Student: The target is a DUF1508 domain-containing protein from Galbibacter orientalis, with this sequence: MPIFLSYLKLTIKFRTQKLTIYYMFKILLIKNKALVAFEFKTPNNQLLFTSNYYASKEQALAVIEAIKDNTHYKYERKTNVDGKFYFVINTNNGEIIGKSQVYSSEAGMENGINTMKKNIPSAAIKSIN

The starting design is a 69-residue minibinder: SEFERSFDTSGYSPEERRDFRRVMRAYRRFMRAVNRLYRNGDATDASLDRAFERFMRRVDRMAAEAMQQ

Here is the predicted structure of the unmutated complex.
């Protein structure tokens, strides 16, 4: 195959796959004995948010669906003892769902909130075996 | 990666295989840059697009260099 046609096919594939390369986020169910939590991750496995543990897979899935609905929870901005930034997600009743990774700046945390809000509705749910 | 394995390279000449490996190294560099943007909270539509276009410009330069050989 001519070298030019090889590179052309590669560039076409990269441009057509752009959305799947860095926008397909995932939610991983994590078990610790009988307890279940979930993690929200980028396509490249960067951990963005970790939930609390729930008594069952069914409870964890219900929480995930509530977050995806984007109507019954709120993001609260926090600062830890080192002056770093993170957010938590609470239900409207004040129940803490989980917390984000730590960011070195307020702007970084705000970008993290926007990333999660934008991408969690379409994130694929996966189990770790 | 699963994306890298999605390419059918079975019919590649030695030259095509060398070029493919060179492009794949650039792709992995791009993916590491994207991961850093998310980890640091620097990922926005603009910064992700800049990282992607930088990668594509690198591939375009490789193609131009190969055609001069």
């Amino acid at each position: 195959m001519p070298i030019f046609l090889s590179y052309l096919k590669l560039t076409i594939k990269f441009r057509t796959q752009k959305l799947t390369i860095y926008y397909m986020f995932k939610i991983l169910l994590i078990k610790n004995k009988a307890l279940v939590a979930f993690e929200f991750k980028t396509p490249n496995n960067q951990l963005l948010f970790t939930s609390n543990y729930y008594a069952s897979k069914e409870q964890a899935l219900a929480v995930i669906e509530a977050i995806k609905d984007n109507t019954h929870y709120k993001y609260e901005r926090k600062t830890n003892v080192d002056g770093k930034f993170y957010f938590v997600i609470n239900t409207n009743n004040g129940e803490i769902i989980g917390k984000s990774q730590v960011y070195s700046s307020e702007a970084g945390m705000e970008n993290g909130i926007n990333t999660m809000k934008k991408n969690i509705p379409s994130a694929a749910i996966k189990s770790i075996n | 990666s699963e994306f890298e394995r999605s390419f059918d390279t079975s019919g590649y000449s030695p030259e095509e295989r060398r070029d493919f490996r060179r492009v794949m190294r650039a792709y992995r560099r791009f993916m590491r840059a994207v991961n850093r943007l998310y980890r640091n909270g620097d990922a926005t539509d603009a910064s992700l697009d800049r990282a992607f276009e930088r990668f594509m410009r690198r591939v375009d330069r490789m193609a131009a260099e190969a055609m001069q050989q």

How does it sit on the target?

Tutor: Every structure and binding effect here comes from computational prediction, and none is measured. The binder's three helices meet a target helix that presents Tyr7, Leu10, Phe14 and Tyr22, largely through hydrophobic side chains. The binder's Asp49 and Glu53 form salt bridges with target Lys18 and Arg15, while its Tyr38 reaches target Phe25, Thr42 and Thr115.

Student: What does the binder mutant R39W+E53M do?

Tutor: It is predicted to impair binding severely, and no reliable complex emerges. The binder's Arg39 originally rests against target Gln46, and its Glu53 pairs with target Arg15. Methionine cannot make that salt bridge, and tryptophan may be too bulky, but either replacement could be responsible.

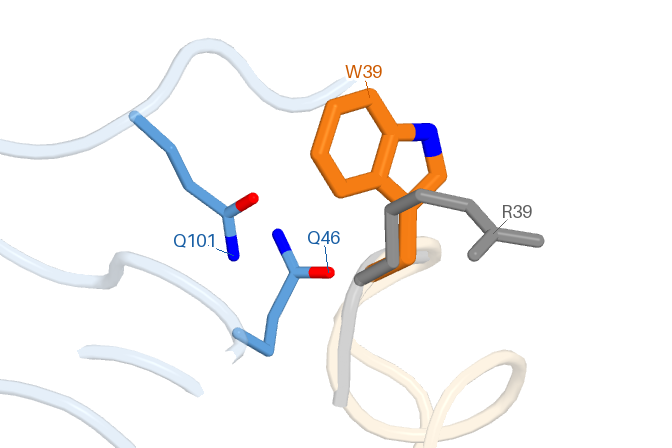
R39W is overlaid on the earlier pose near target Gln46 and Gln101, with the old side chain gray, the new one orange and target residues blue. In every panel, a dashed line is a polar contact in that particular model; the text follows the consensus of the predictions, so the two can differ.

Student: And E16R+F20Y?

Tutor: Predicted binding diminishes sharply, again without a dependable pose. The binder's Glu16 only grazes target Met1 and Ser6, whereas its Phe20 lies against target Leu10. A hydroxyl may be unwelcome beside that leucine, though the charge reversal could matter as much.

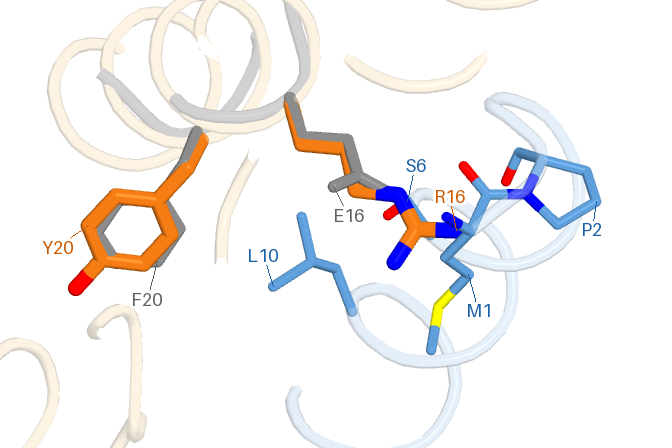
E16R+F20Y is overlaid on the earlier pose near target Met1, Pro2, Ser6 and Leu10.

Student: What about D19E?

Tutor: This is predicted to improve binding, and becomes the best design so far. The binder's Asp19 simply touches target Tyr7, whereas Glu19 also hydrogen-bonds to it and reaches target Ile3. The extra methylene probably brings the same negative charge within bonding distance of the tyrosine hydroxyl.

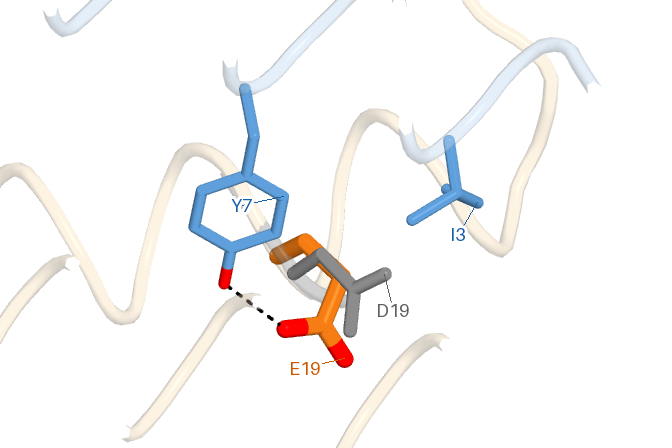
D19E is shown with target Ile3 and Tyr7.

Student: With Glu19 kept, how does Y38N fare?

Tutor: A large loss of binding is predicted, and the binder has no trustworthy placement. Its Tyr38 ring normally fits against target Phe25, Thr42 and Thr115. Asparagine is much smaller and more polar, so it probably cannot fill that space.

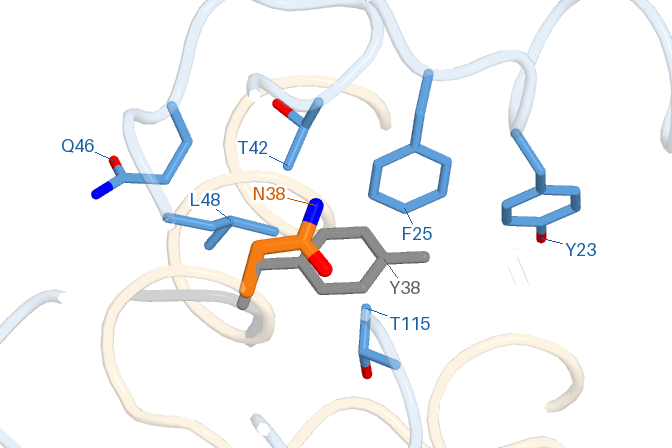
Y38N is overlaid on the earlier pose among target residues including Phe25, Thr42 and Thr115.

Student: What comes of Y27F+M62L?

Tutor: The pair is predicted to boost binding, and both replacements are carried forward. The binder's residue 27 still meets target Phe14, and its residue 62 still meets target Tyr7, while its Met24 loses touch with Phe14. These contacts do not explain the gain, and neither replacement can take the credit alone.

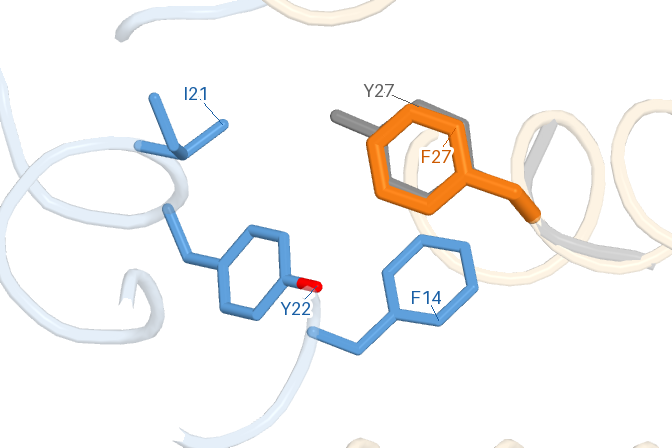
Y27F is shown with target Phe14, Ile21 and Tyr22.

Student: How about E19R?

Tutor: It is predicted to diminish binding greatly, leaving no credible complex. The binder's Glu19 touches target Ile3 and hydrogen-bonds to target Tyr7. Arginine is longer, positive and unable to accept that bond. Together with the aspartate result, this suggests that both charge and reach matter.

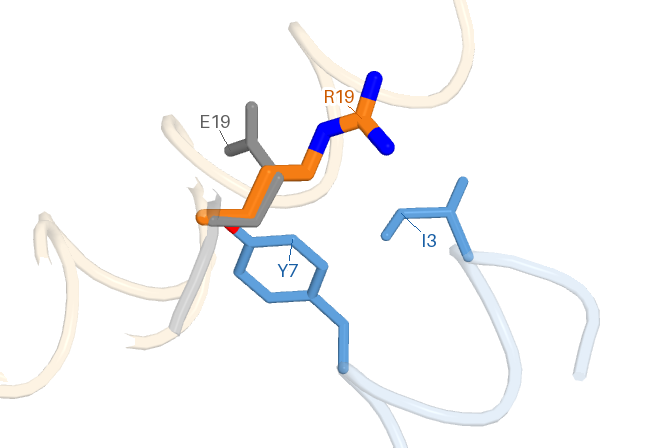
E19R is overlaid on the earlier pose near target Ile3 and Tyr7.

Student: What happens with Y38H?

Tutor: Binding is predicted to be badly impaired. The binder's His38 keeps target Thr42 and Thr115, and even gains a hydrogen bond to target Tyr23 and contact with target Leu48, but it loses target Phe25. As with asparagine, I infer that a smaller, more polar side chain fills this site poorly, even when new contacts appear.

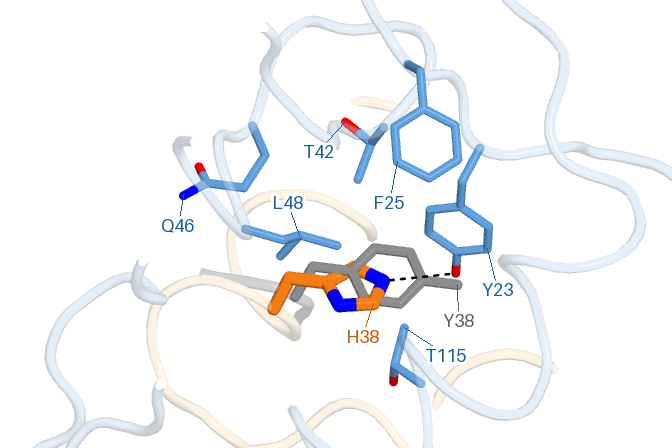
Y38H is shown with target Tyr23, Phe25, Thr42, Leu48 and Thr115.

Student: And F27Y+A63M?

Tutor: Predicted binding is essentially unchanged, so the best design so far stands. The binder's Tyr27 touches target Ile21 as well as Phe14. Its Met63 reaches target Phe4, beyond the Tyr7 that alanine already meets, and its Leu48 gains a backbone hydrogen bond with target Tyr22. The replacements might offset each other, or both might matter little.

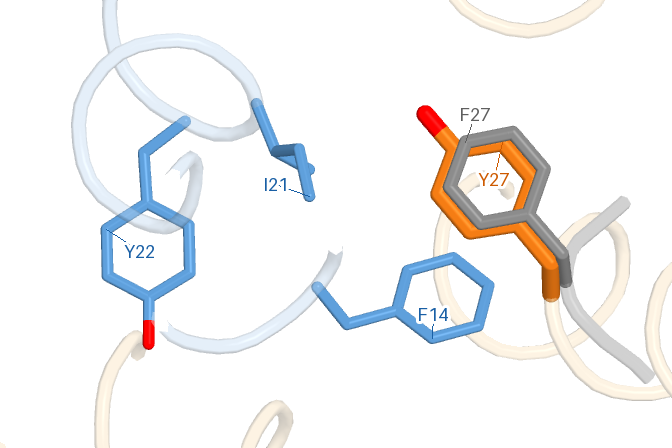
F27Y is shown with target Phe14, Ile21 and Tyr22.

Student: What does R22K+N40D+A63M do?

Tutor: This mutant is predicted to improve binding, and all three replacements stay. The binder's residue 22 has no lasting target contact in either form, and its residue 40 only brushes target Tyr103 and Gly108. Met63 again extends to target Phe4, and the binder's Ala43 and Leu48 gain backbone hydrogen bonds with target Asn111 and Tyr22. Covering an aromatic ring with methionine plausibly helps, but A63M never appears alone.

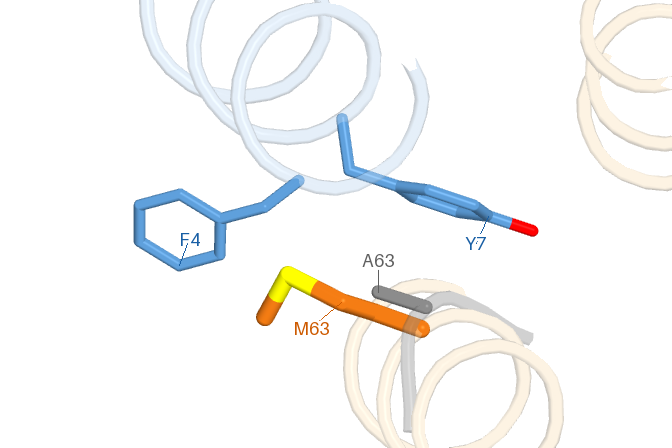
A63M is shown with target Phe4 and Tyr7.

Student: What is the effect of F55P?

Tutor: The prediction is a steep drop in binding, with no convincing pose. The binder's Phe55 sits in its third helix, against target Phe14. Proline removes that aromatic contact and lacks the backbone NH that a helix needs, so both interface and fold may suffer.

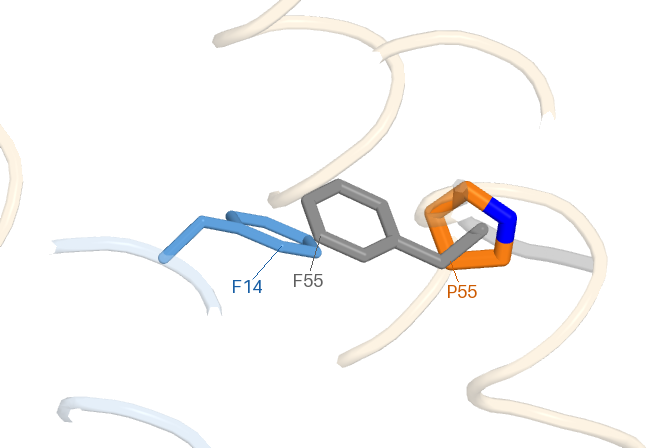
F55P is overlaid on the earlier pose beside target Phe14.

Student: And D42G+M56S+M67R?

Tutor: Together they are predicted to impair binding heavily, and the complex becomes uncertain. The binder's loop residue Asp42 hardly meets target Asn111, but its Met56 covers target Thr11, Phe14 and Arg15, and its Met67 touches target Phe4. Trading greasy methionines for a small polar residue and a charged one is a likely cause, although glycine could also loosen the loop.

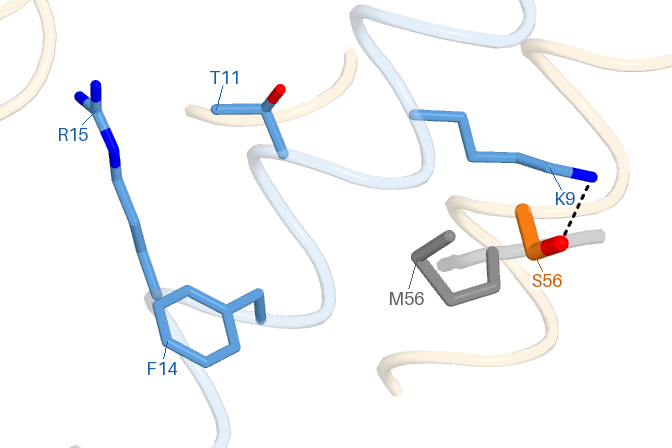
M56S is overlaid on the earlier pose near target Lys9, Thr11, Phe14 and Arg15.

Student: How does Q68A compare?

Tutor: It leaves predicted binding about the same and is not kept. Near the binder's C-terminus, neither glutamine nor alanine makes a persistent target contact, which probably explains the indifference.

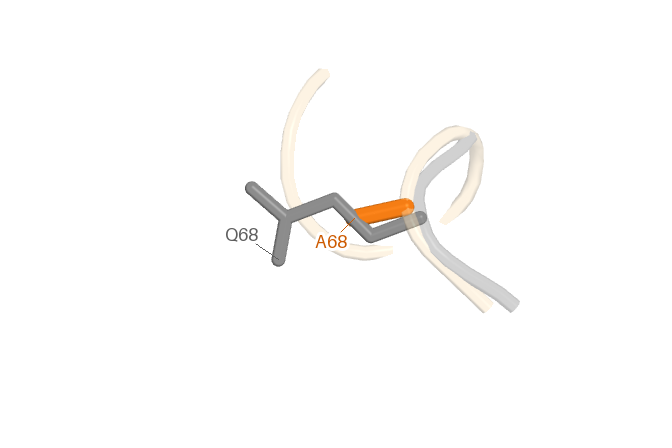
Q68A is shown with no target residue close enough to draw.

Student: What about M31D?

Tutor: That replacement is predicted to diminish binding. The binder's Met31 lies against target Ile21 and Asn44, while Asp31 hydrogen-bonds to Asn44 but gives up Ile21. The binder's Phe27 also loses Ile21, and its Asn35 loses a hydrogen bond to target Thr42. The new bond apparently cannot make up for these losses.

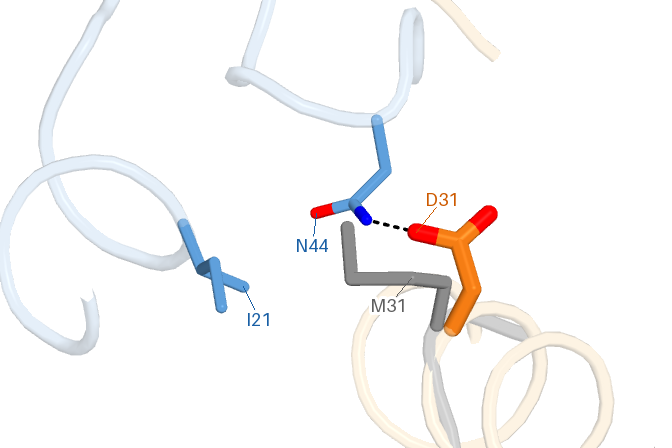
M31D is shown with target Ile21 and Asn44.

Student: How does R39I+L48V turn out?

Tutor: Much weaker binding is predicted. The binder's Ile39 preserves the arginine's contact with target Gln46 and backbone bond to target Gln101. Its Val48, however, loses leucine's contact with target Tyr23 and backbone bond with target Tyr22. The binder's Tyr38 and Ala43 also lose hydrogen bonds, to target Tyr22 and Asn111. This points toward the shorter valine, without clearing isoleucine.

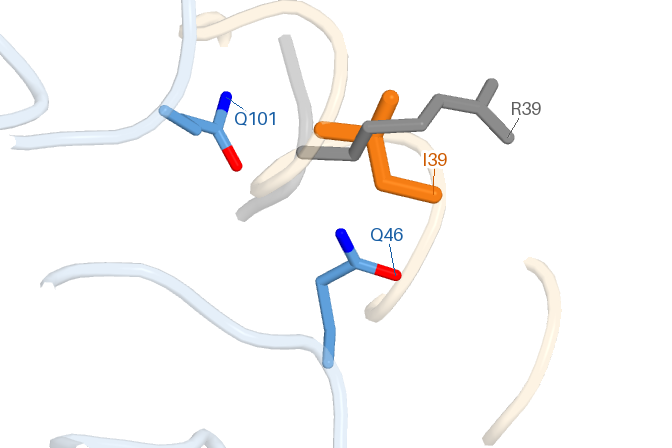
R39I is shown with target Gln46 and Gln101.

Student: And L48M+A66V?

Tutor: This pair is predicted to impair binding greatly. The binder's Met48 holds on to target Tyr22 but loses Tyr23, and its Asp45 and Ala43 lose hydrogen bonds to target Tyr23 and Asn111. Its Val66 meets target Ile3, which alanine only skims. Both substitutes for Leu48 lose Tyr23, suggesting that leucine's shape matters, though each comes with another replacement.

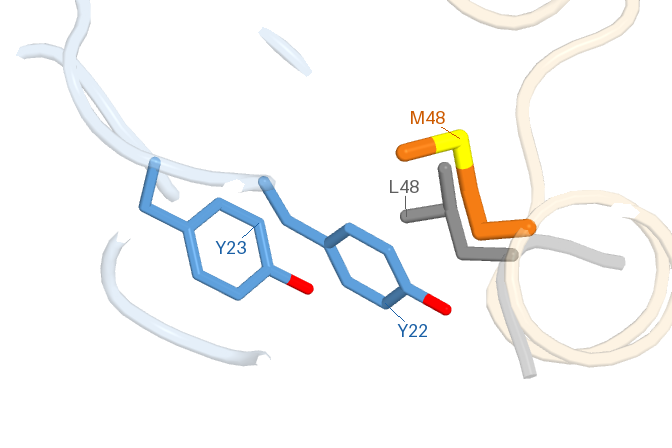
L48M is shown with target Tyr22 and Tyr23.

Student: What does F30N do?

Tutor: It is predicted to boost binding, and is kept. The binder's Phe30 lies against target Ile21 and Tyr22, whereas Asn30 hydrogen-bonds to Tyr22. The binder's Met31 and Val34 now touch that tyrosine too, although its Leu48 loses the backbone bond to it. The smaller side chain may let the ring settle among these neighbors while giving it a polar partner.

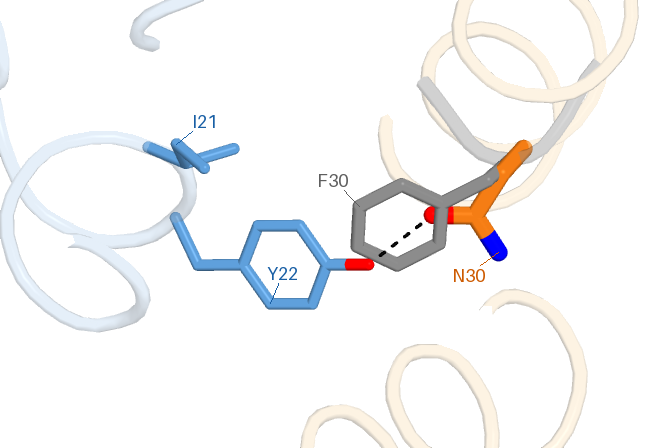
F30N is shown with target Ile21 and Tyr22.

Student: Which design is best overall?

Tutor: That last mutant, which carries D19E+R22K+Y27F+F30N+N40D+M62L+A63M. It has a confidently modelled interface and is predicted to bind far better than the start. Its sequence is: SEFERSFDTSGYSPEERREFRKVMRAFRRNMRAVNRLYRDGDATDASLDRAFERFMRRVDRLMAEAMQQ

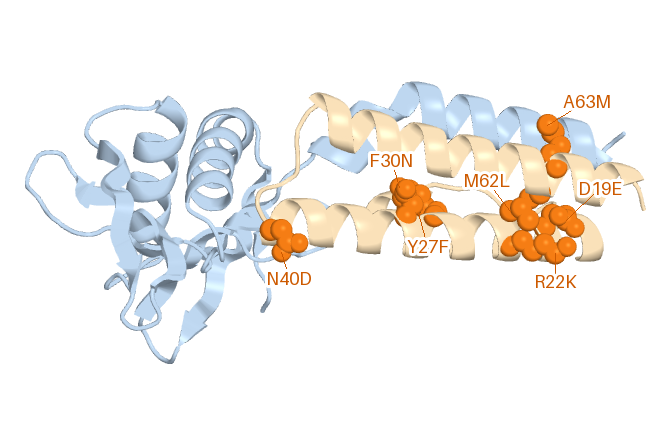
The final complex shows the target in pale blue and the binder in pale orange, with side chains that differ from the start as orange spheres.

Student: So what does this target want from a binder?

Tutor: The predictions favor hydrophobic cover along the target's helix. The binder's Phe3, Phe7, Val23, Phe27, Phe52, Phe55 and Met56 surround target Phe14, and its Phe20 meets target Leu10. Its Leu62, Met63 and Met67 share the patch formed by target Phe4 and Tyr7, and its Met31 covers target Ile21 and Tyr22. Further along, the predictions favor tyrosine at binder position 38, against target Phe25, and more tentatively leucine at 48, against target Tyr22 and Tyr23.

Polar groups do best where they have a well-placed partner: binder Glu19 for target Tyr7, and binder Asn30 for target Tyr22. The binder's Asp49 and Glu53 also keep their salt bridges to target Lys18 and Arg15, though their worth is never isolated.

On the binder, the predictions argue against arginine at 19, aspartate at 31, smaller polar residues at 38 and proline at 55. They also discourage stripping the methionines from 56 and 67, with less certainty because those changes come bundled. A new hydrogen bond seems to pay when the surrounding hydrophobic contacts largely survive it.